# Side-chain swaps in a nanobody against an AraC family regulator

The target was an AraC family transcriptional regulator from an unclassified Pseudoxanthomonas, possibly a single domain of it.

Target sequence: MTTSLALVPRTSLLPYFLTPETAPAQQAAVAGLAPWQANSVVRMMLSQLAARISTTALARECGLSRGHFSRAFKQTFGLPPHSWRHVQRIALAKTMLAEDRHALTDIAAQCGFSDQAHFTRAFKADTGTTPLAWRRQAMTATLSVNAKDVRTAMPSSYA

Starting nanobody, numbered sequentially along the chain: QVQLQESGGGLVQPGGSLRLSCAASGDIFGVFLVGWYRQAPGHQRELVAVKFVGGPPQYTESVKGRFTISRDNARKMVYLQMNSLKPEDTAVYYCNALAWSLGGGTASLDDYWGQGTQVTVSS

Predicted structure:
């Protein structure tokens, strides 16, 4: 039985309203993050996508040890913190690529990649296509939709 | 930029139900989470419910089992179903979204708030 996880990253930003409901957190072994903890750490991680943020700093924000935080984060979000953050970087890149006004070097920098070559490799590894090819495909789909809703965390206007 | 508008508040008896709606409009892309907050007179605004991209919804302890956050992707709507309402649920309820803004060529992460809708639970 194939799930949507193979086609769309579990925490993809682009299809916020297209993301399937997650499986319930494992309730008997590890509690997830409390709502205030999850809210704070997500805001911290996303406000500084290009910055280095240690797992220790994220844990401190939640009042947890590093190990406890990592387990609770994974229980809540289904991915380790740095993997989850990487998914968000790729999602933001997709959004910026679809707006035909951002140079690839600028997208790489704003999404936290060391340079355009690193961005290209990481993006292709995650999506199966180069950033430029993605842009071309997104521009074609955007012309069909006639909206500022190029695939981001925004709802189904792209579908 | 994102614009949020709540609706569905009103007066209800204890034990009753209301469904709050949050309509999102404008440049709605890069939304990472939506949430509901409430503020009673003389109190600080407090988180009630939050739904993260790719995660299960989370609720503050006082509303677990009674409130449910949900969404309608086609209509770009977020809902808060409030059941078994109590007088202590009386507050102004605010919709919140955390979203990217790409204006000016630089991505920035911003909070967006609606203007609030009054919920009053009294006999």
């Amino acid at each position: 039985m194939t799930t949507s996880l193979a086609l769309v990253p579990r925490t993809s930003l682009l299809p916020y309203f297209l993301t399937p409901e997650t499986a319930p957190a494992q309730q008997a072994a590890v509690a997830g993050l409390a709502p205030w903890q999850a809210n704070s750490v997500v805001r911290m991680m996303l406000s500084q996508l290009a910055a280095r943020i240690s797992t220790t700093a994220l844990a401190r924000e939640c009042g947890l040890s590093r190990g406890h935080f990592s387990r609770a984060f994974k229980q809540t979000f289904g991915l380790p913190p740095h993997s989850w953050r990487h998914v968000q970087r790729i999602a933001l890149a997709k959004t910026m690529l679809a707006e035909d006004r951002h140079a690839l070097t600028d997208i790489a920098a704003q999404c936290g990649f060391s340079d355009q070559a690193h961005f290209t490799r990481a993006f292709k590894a995650d999506t199966g296509t180069t950033p430029l090819a993605w842009r071309r495909q997104a521009m074609t789909a955007t012309l069909s939709v006639n909206a500022k809703d190029v695939r981001t965390a925004m709802p189904s206007s792209y579908a | 930029q994102v614009q949020l508008q709540e609706s569905g508040g009103g007066l209800v008896q204890p034990g009753g139900s209301l469904r709050l709606s949050c309509a999102a409009s404008g440049d709605i892309f890069g939304v990472f989470l939506v949430g509901w907050y409430r503020q009673a007179p003389g109190h600080q605004r407090e988180l009630v419910a939050v739904k993260f991209v790719g995660g299960p919804p989370q609720y503050t302890e006082s509303v677990k089992g009674r409130f449910t956050i949900s969404r309608d992707n086609a209509r770009k709507m977020v809902y808060l179903q409030m059941n078994s309402l109590k007088p202590e649920d009386t507050a102004v309820y605010y919709c919140n979204a955390l979203a990217w803004s790409l204006g000016g060529g630089t991505a920035s992460l911003d909070d967006y708030w609606g203007q609030g809708t009054q919920v009053t639970v009294s006999s």

All structures and changes in binding described here were computed for each variant, not measured.

## CDR2 and the patch around target Phe77

The first variant, F52Y/G103I, changed two loops. In CDR2, the nanobody's Phe52 packed against target Ala38, Asn39, Val42 and Phe77, while Gly103 in CDR3 only grazed target Arg101. The variant was predicted to bind far more weakly than the starting design, which remained the baseline. No reliable pose emerged. The added hydroxyl may have suited a largely nonpolar patch poorly, or isoleucine may have restricted a loop that needed glycine's flexibility.

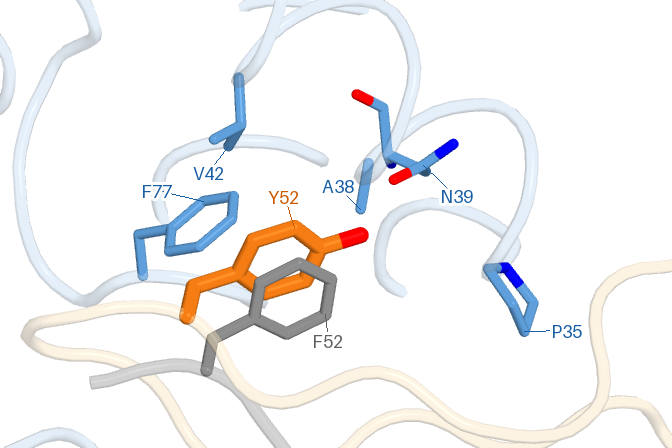
F52Y near target Ala38, Asn39, Val42 and Phe77, with the old side chain in gray, the new one in orange and target residues in blue. The close-ups each come from a single predicted structure, whose polar contacts are dashed; some don't hold up in repeat predictions, and the text doesn't count them.

G55Y put an aromatic side chain on a CDR2 glycine that had only brushed target Thr76. Predicted binding became far tighter, and this variant became the baseline. Tyr55 packed on target Phe77 and hydrogen-bonded to both that residue's backbone and target Trp84. The pose shifted, and the nanobody's Gln58 gained a hydrogen bond to the backbone of target Leu33. Tyrosine probably suited the site because it offered both a ring for packing and a hydroxyl for nearby polar groups.

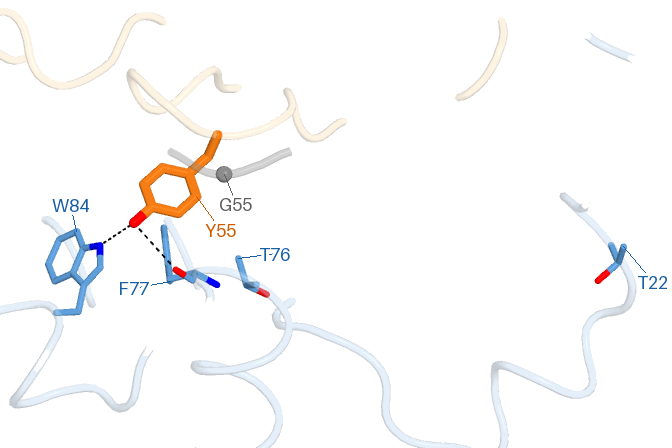
G55Y with target Thr76, Phe77 and Trp84.

F52L/G54A/G103D replaced Phe52, which now lay against target Ala38, Val42 and Phe77, along with two glycines. Gly54 had no consistent target contact, and Gly103 skimmed target Arg101. The model predicted much weaker binding and gave no dependable pose. Leucine may have filled the site less well than a flat ring, but either glycine swap could also have strained its loop.

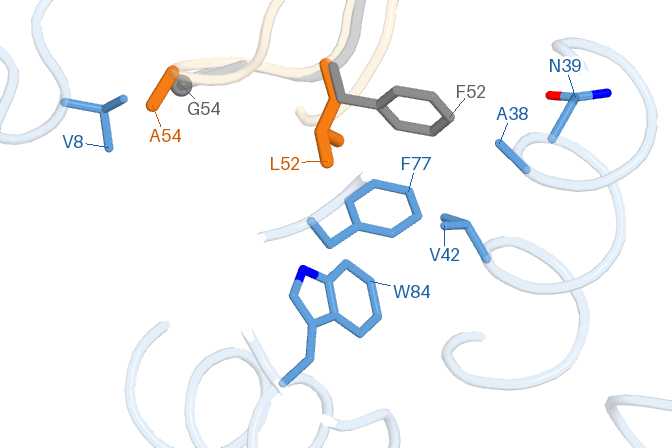
F52L and G54A laid onto the earlier pose, near target Ala38, Val42 and Phe77.

## CDR3 around target Arg43

D111Y removed the nanobody aspartate that formed a salt bridge with target Arg43. This single swap was predicted to bind far more weakly, and the complex could not be modelled with confidence. Tyrosine is bulkier and carries no negative charge, so the likely cause was the lost charge pairing, perhaps compounded by crowding.

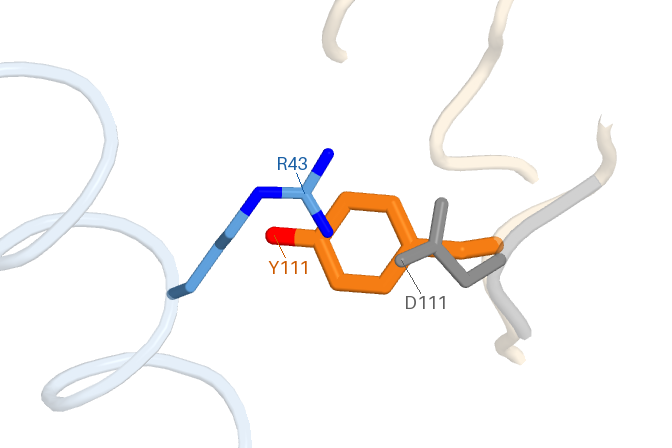
D111Y laid onto the earlier pose beside target Arg43.

In G54V/N96D/L109I, the swaps fell on the noncontacting Gly54, on Asn96, which hydrogen-bonded to target Arg43, and on Leu109, which packed on target Leu46. Predicted binding was again much weaker. Locally, the contacts looked reasonable: Val54 reached target Phe17, Asp96 formed a salt bridge with Arg43, and Ile109 still met Leu46.

However, the pose moved. The nanobody's Phe29 gained packing on target Leu92, Thr95 and Glu99, while Gln58 lost its bond to target Leu33 and Leu102 lost its contacts with target Glu99 and Arg101. The new salt bridge apparently did not offset the wider rearrangement, which could not be traced to one swap.

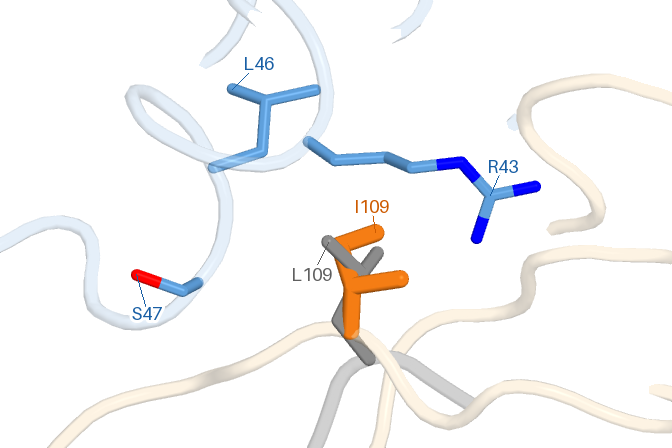
L109I with target Arg43, Leu46 and Ser47.

L98I/G103Y altered Leu98, which rested against target Arg43, and Gly103, at the edge of target Arg101. The pair was predicted to bind far more weakly than the baseline. In a shifted pose, Ile98 still packed on Arg43, Tyr103 found no lasting partner, and the nanobody's Phe29 reached target Thr95. These contacts did not explain the drop. Both swaps could have altered the shape of CDR3, since isoleucine branches close to the backbone and tyrosine allows fewer backbone angles than glycine.

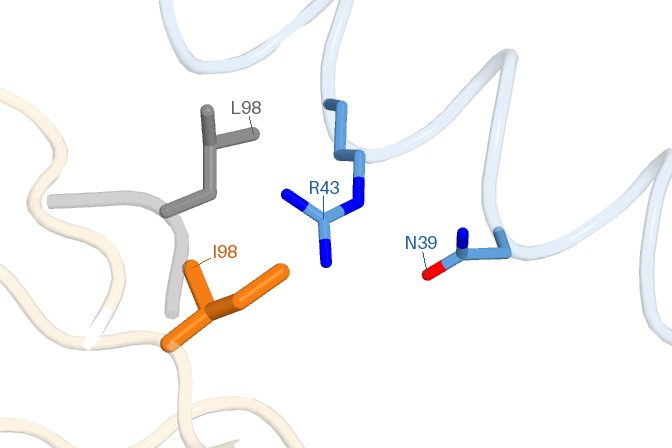
L98I with target Asn39 and Arg43.

## The surface from target Leu46 to Gln110

F32L shrank a CDR1 side chain that touched target Val42, Leu46, Trp84 and Gln88. Predicted binding was essentially unchanged, and the swap was not kept. The pose adjusted, and Leu32 packed on target Leu7 instead. Despite its broad contacts, the phenylalanine ring appeared to be dispensable.

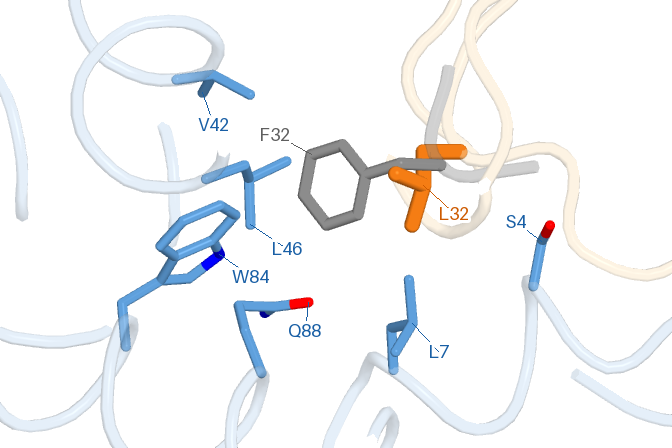
F32L among target Leu7, Val42, Leu46, Trp84 and Gln88.

Y55L/Q58A/L102T changed three contacting residues. Tyr55 bonded to target Phe77 and Trp84, and Gln58 bonded to the backbone of target Leu33 and packed on target Pro35. Leu102 lay across target Thr95, Met96 and Glu99, with a backbone hydrogen bond to target Arg101. Together the swaps gave much weaker predicted binding.

The pose shifted, with Leu55 retaining only the Phe77 packing and Ala58 making no consistent contact. Thr102 kept the backbone bond but exchanged its packing for a hydrogen bond to Glu99. Losses at several sites probably added up.

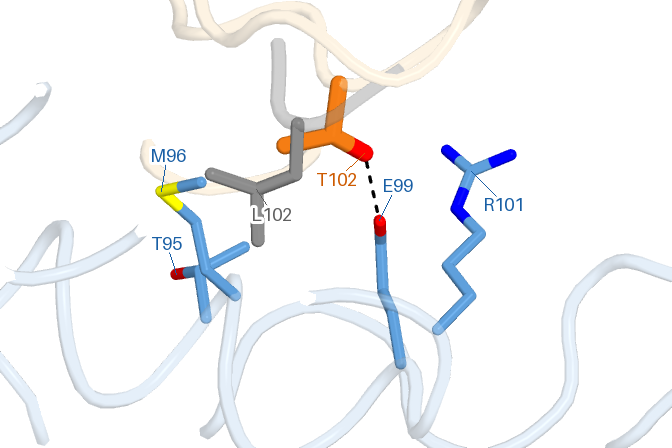
L102T with target Thr95, Met96, Glu99 and Arg101, with the old nanobody laid onto the new pose.

Q58L/A107V revisited Gln58, with its contacts to target Leu33 and Pro35. It also enlarged Ala107, which packed on target Leu92 and hydrogen-bonded through its backbone to target Gln110. This variant was predicted to bind more tightly, and both swaps entered the baseline.

Leu58 gave up the hydrogen bond but stayed on Pro35. Val107 kept its backbone bond and extended its packing to Leu92, Met96 and Gln110. Fuller nonpolar contact was a plausible reason for the gain, although neither swap was tested alone.

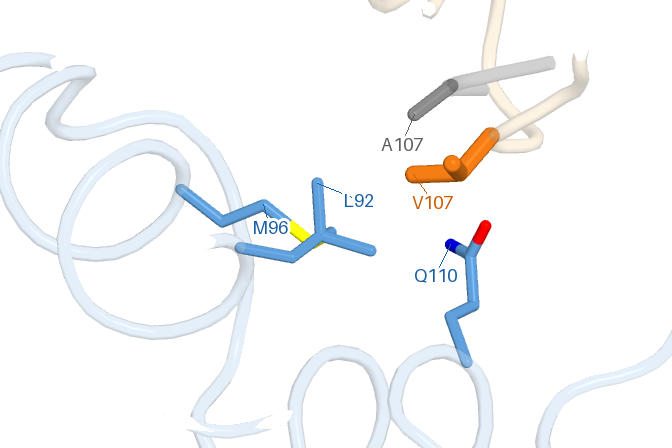
A107V with target Leu92, Met96 and Gln110, with the old nanobody laid onto the new pose.

## CDR1 and the other loop contacts

D27I replaced an acidic CDR1 residue that had no regular partner on the target. It made no appreciable difference to predicted binding and was set aside. Ile27 found no partner either, which probably explained the indifference. Elsewhere, the nanobody's Leu58 gained packing on target Thr76, and Tyr55 lost its hydrogen bond to the backbone of target Phe77.

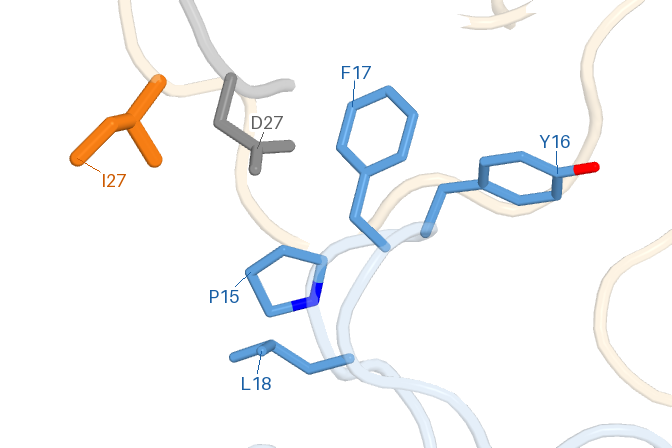
D27I near target Pro15, Tyr16, Phe17 and Leu18.

F52S/G103A/L109Y involved Phe52, on target Ala38, Val42 and Phe77; Gly103, just reaching target Arg101; and Leu109, on target Leu46. The prediction was for far weaker binding, with no trustworthy pose. Serine could have left the Phe52 site underfilled, and tyrosine could have crowded Leu46. Every swap of Phe52 had also come with a swap of Gly103, so their effects could not be separated.

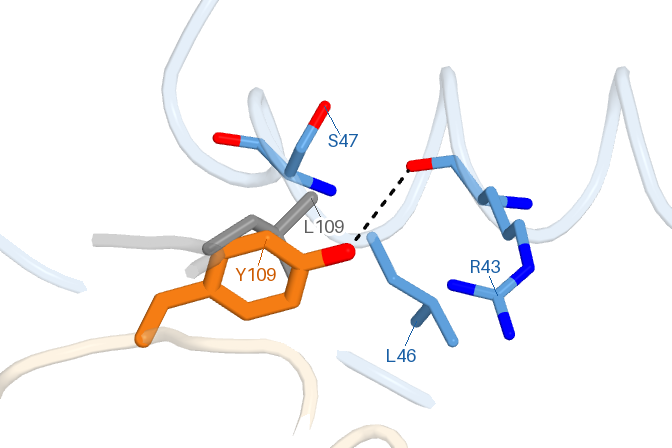
L109Y with target Arg43, Leu46 and Ser47.

G30E added a negative charge at a CDR1 glycine that lightly touched target Leu13 and Leu14. The variant was predicted to bind about as well as the baseline, which stayed in place. The pose moved, but Glu30 only grazed target Arg10 and Thr95. The position seemed to have room for a side chain, though glutamate formed no firm interaction there.

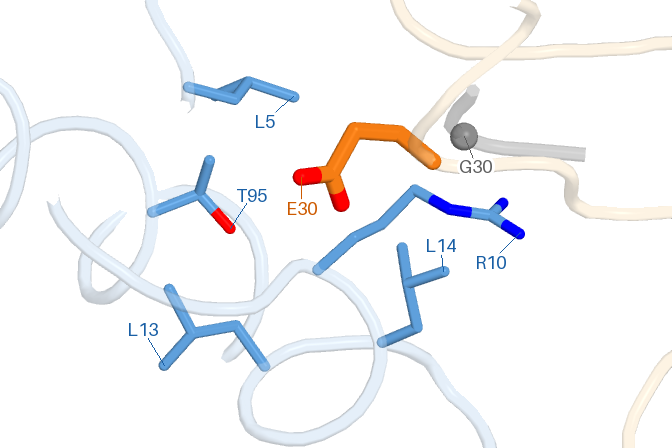
G30E near target Arg10, Leu13, Leu14 and Thr95.

G30F placed an aromatic ring on the same glycine beside target Leu13 and Leu14. Predicted binding again held level, and the swap was not adopted. Phe30 packed on target Ala91 and Leu92, while the nanobody's Phe32 lost contact with target Val42 and Trp84. The gain and loss may have cancelled.

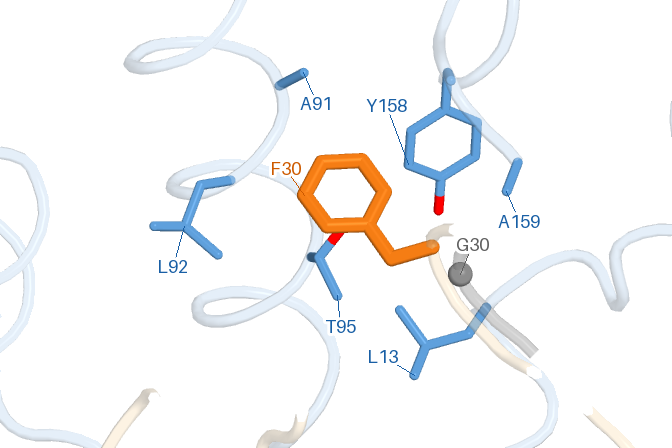
G30F near target Leu13, Ala91, Leu92 and Thr95.

Back in CDR2, Y55F removed only the hydroxyl from Tyr55, which packed on target Phe77 and hydrogen-bonded to its backbone and to target Trp84. This variant was predicted to bind more weakly. Phe55 kept the packing but lost both bonds. The pose shifted, and new CDR1 contacts with target Tyr16, Phe17 and Leu18 apparently did not compensate.

The comparison suggested that the hydroxyl accounted for part of tyrosine's advantage. The Trp84 bond may have mattered more, since D27I had lost the backbone bond without a predicted penalty.

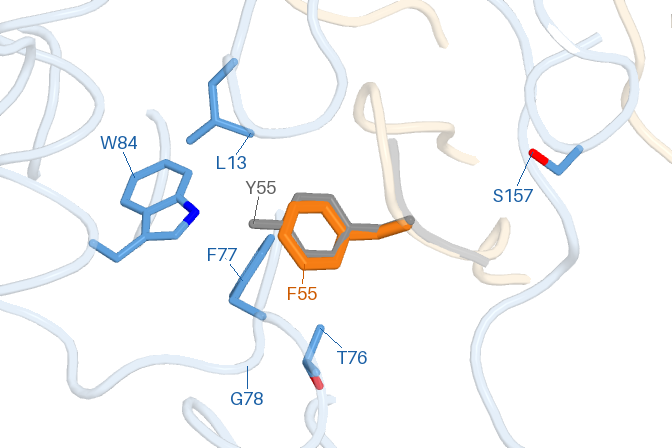
Y55F with target Thr76, Phe77 and Trp84.

G30R/F32V/G105S changed Gly30, which skimmed target Leu13 and Leu14, and Phe32, which packed on target Val42, Leu46, Trp84 and Gln88. It also changed Gly105, whose backbone hydrogen-bonded to target Gln110. Tighter binding was predicted, and the variant became the baseline.

Arg30 packed on target Thr95 and formed a salt bridge with target Glu99. Val32 retained the Leu46 contact, and Ser105 preserved the backbone bond. The nanobody's Leu58 and Leu109 also picked up target Thr76 and Ser47, respectively. The salt bridge was an appealing explanation, since neither glutamate nor phenylalanine at position 30 had formed one, but the three swaps were only tested together.

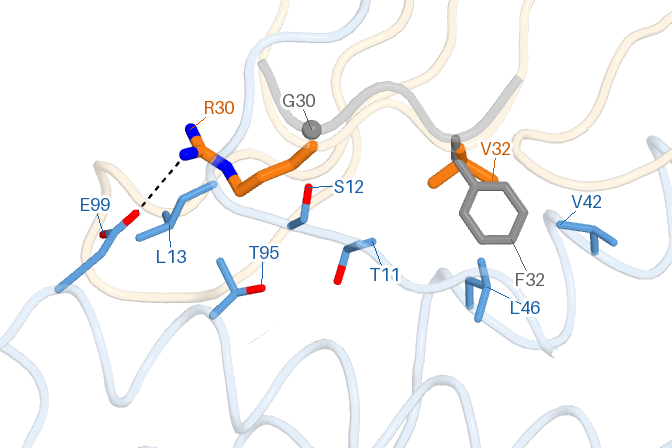
F32V and G30R with target Val42, Leu46, Thr95 and Glu99.

## The assembled interface

The best design overall carried G30R/F32V/G55Y/Q58L/G105S/A107V. It had a confidently modelled interface and was predicted to bind far more tightly than the starting nanobody.

Final sequence: QVQLQESGGGLVQPGGSLRLSCAASGDIFRVVLVGWYRQAPGHQRELVAVKFVGYPPLYTESVKGRFTISRDNARKMVYLQMNSLKPEDTAVYYCNALAWSLGGSTVSLDDYWGQGTQVTVSS

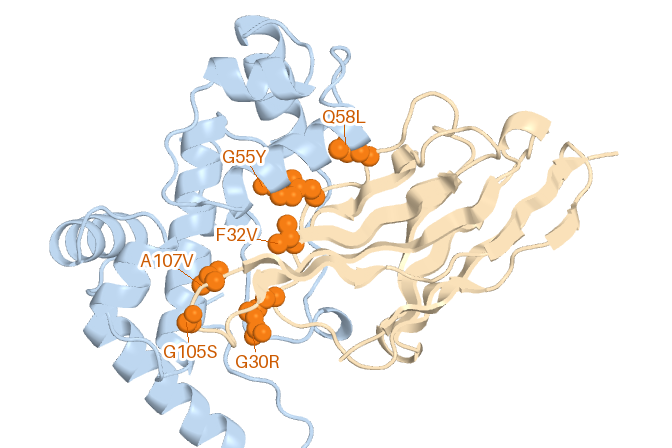
The final complex, with the target in pale blue, the nanobody in pale orange and side chains that differ from the start as orange spheres.

## What this target wants from a binder

The predictions most clearly favored two nanobody residues, both supported by single swaps: Tyr55, with its ring on target Phe77 and its hydroxyl at target Trp84, and the acidic Asp111 opposite target Arg43. Grouped swaps also favored nonpolar side chains at position 58, on target Pro35, and position 107, on target Leu92 and Met96, plus a positive charge at position 30 facing target Glu99.

The rest of the modelled interface relied largely on nonpolar packing. Nanobody Phe52 covered target Ala38, Val42 and Phe77, Leu98 lay on Arg43, Trp100 and Leu109 met Leu46, and Leu102 rested on Met96. CDR1 and the framework, notably Arg71, held the target's loop around Tyr16 and Phe17. Position 32 tolerated smaller nonpolar residues, and position 27 accepted isoleucine without benefit.

The predictions argued against removing the Tyr55 hydroxyl or trading the Asp111 charge for an aromatic ring. They also favored leaving Phe52, Gly54 and Gly103 alone: every variant that changed one was predicted to bind far more weakly, although always with other swaps present.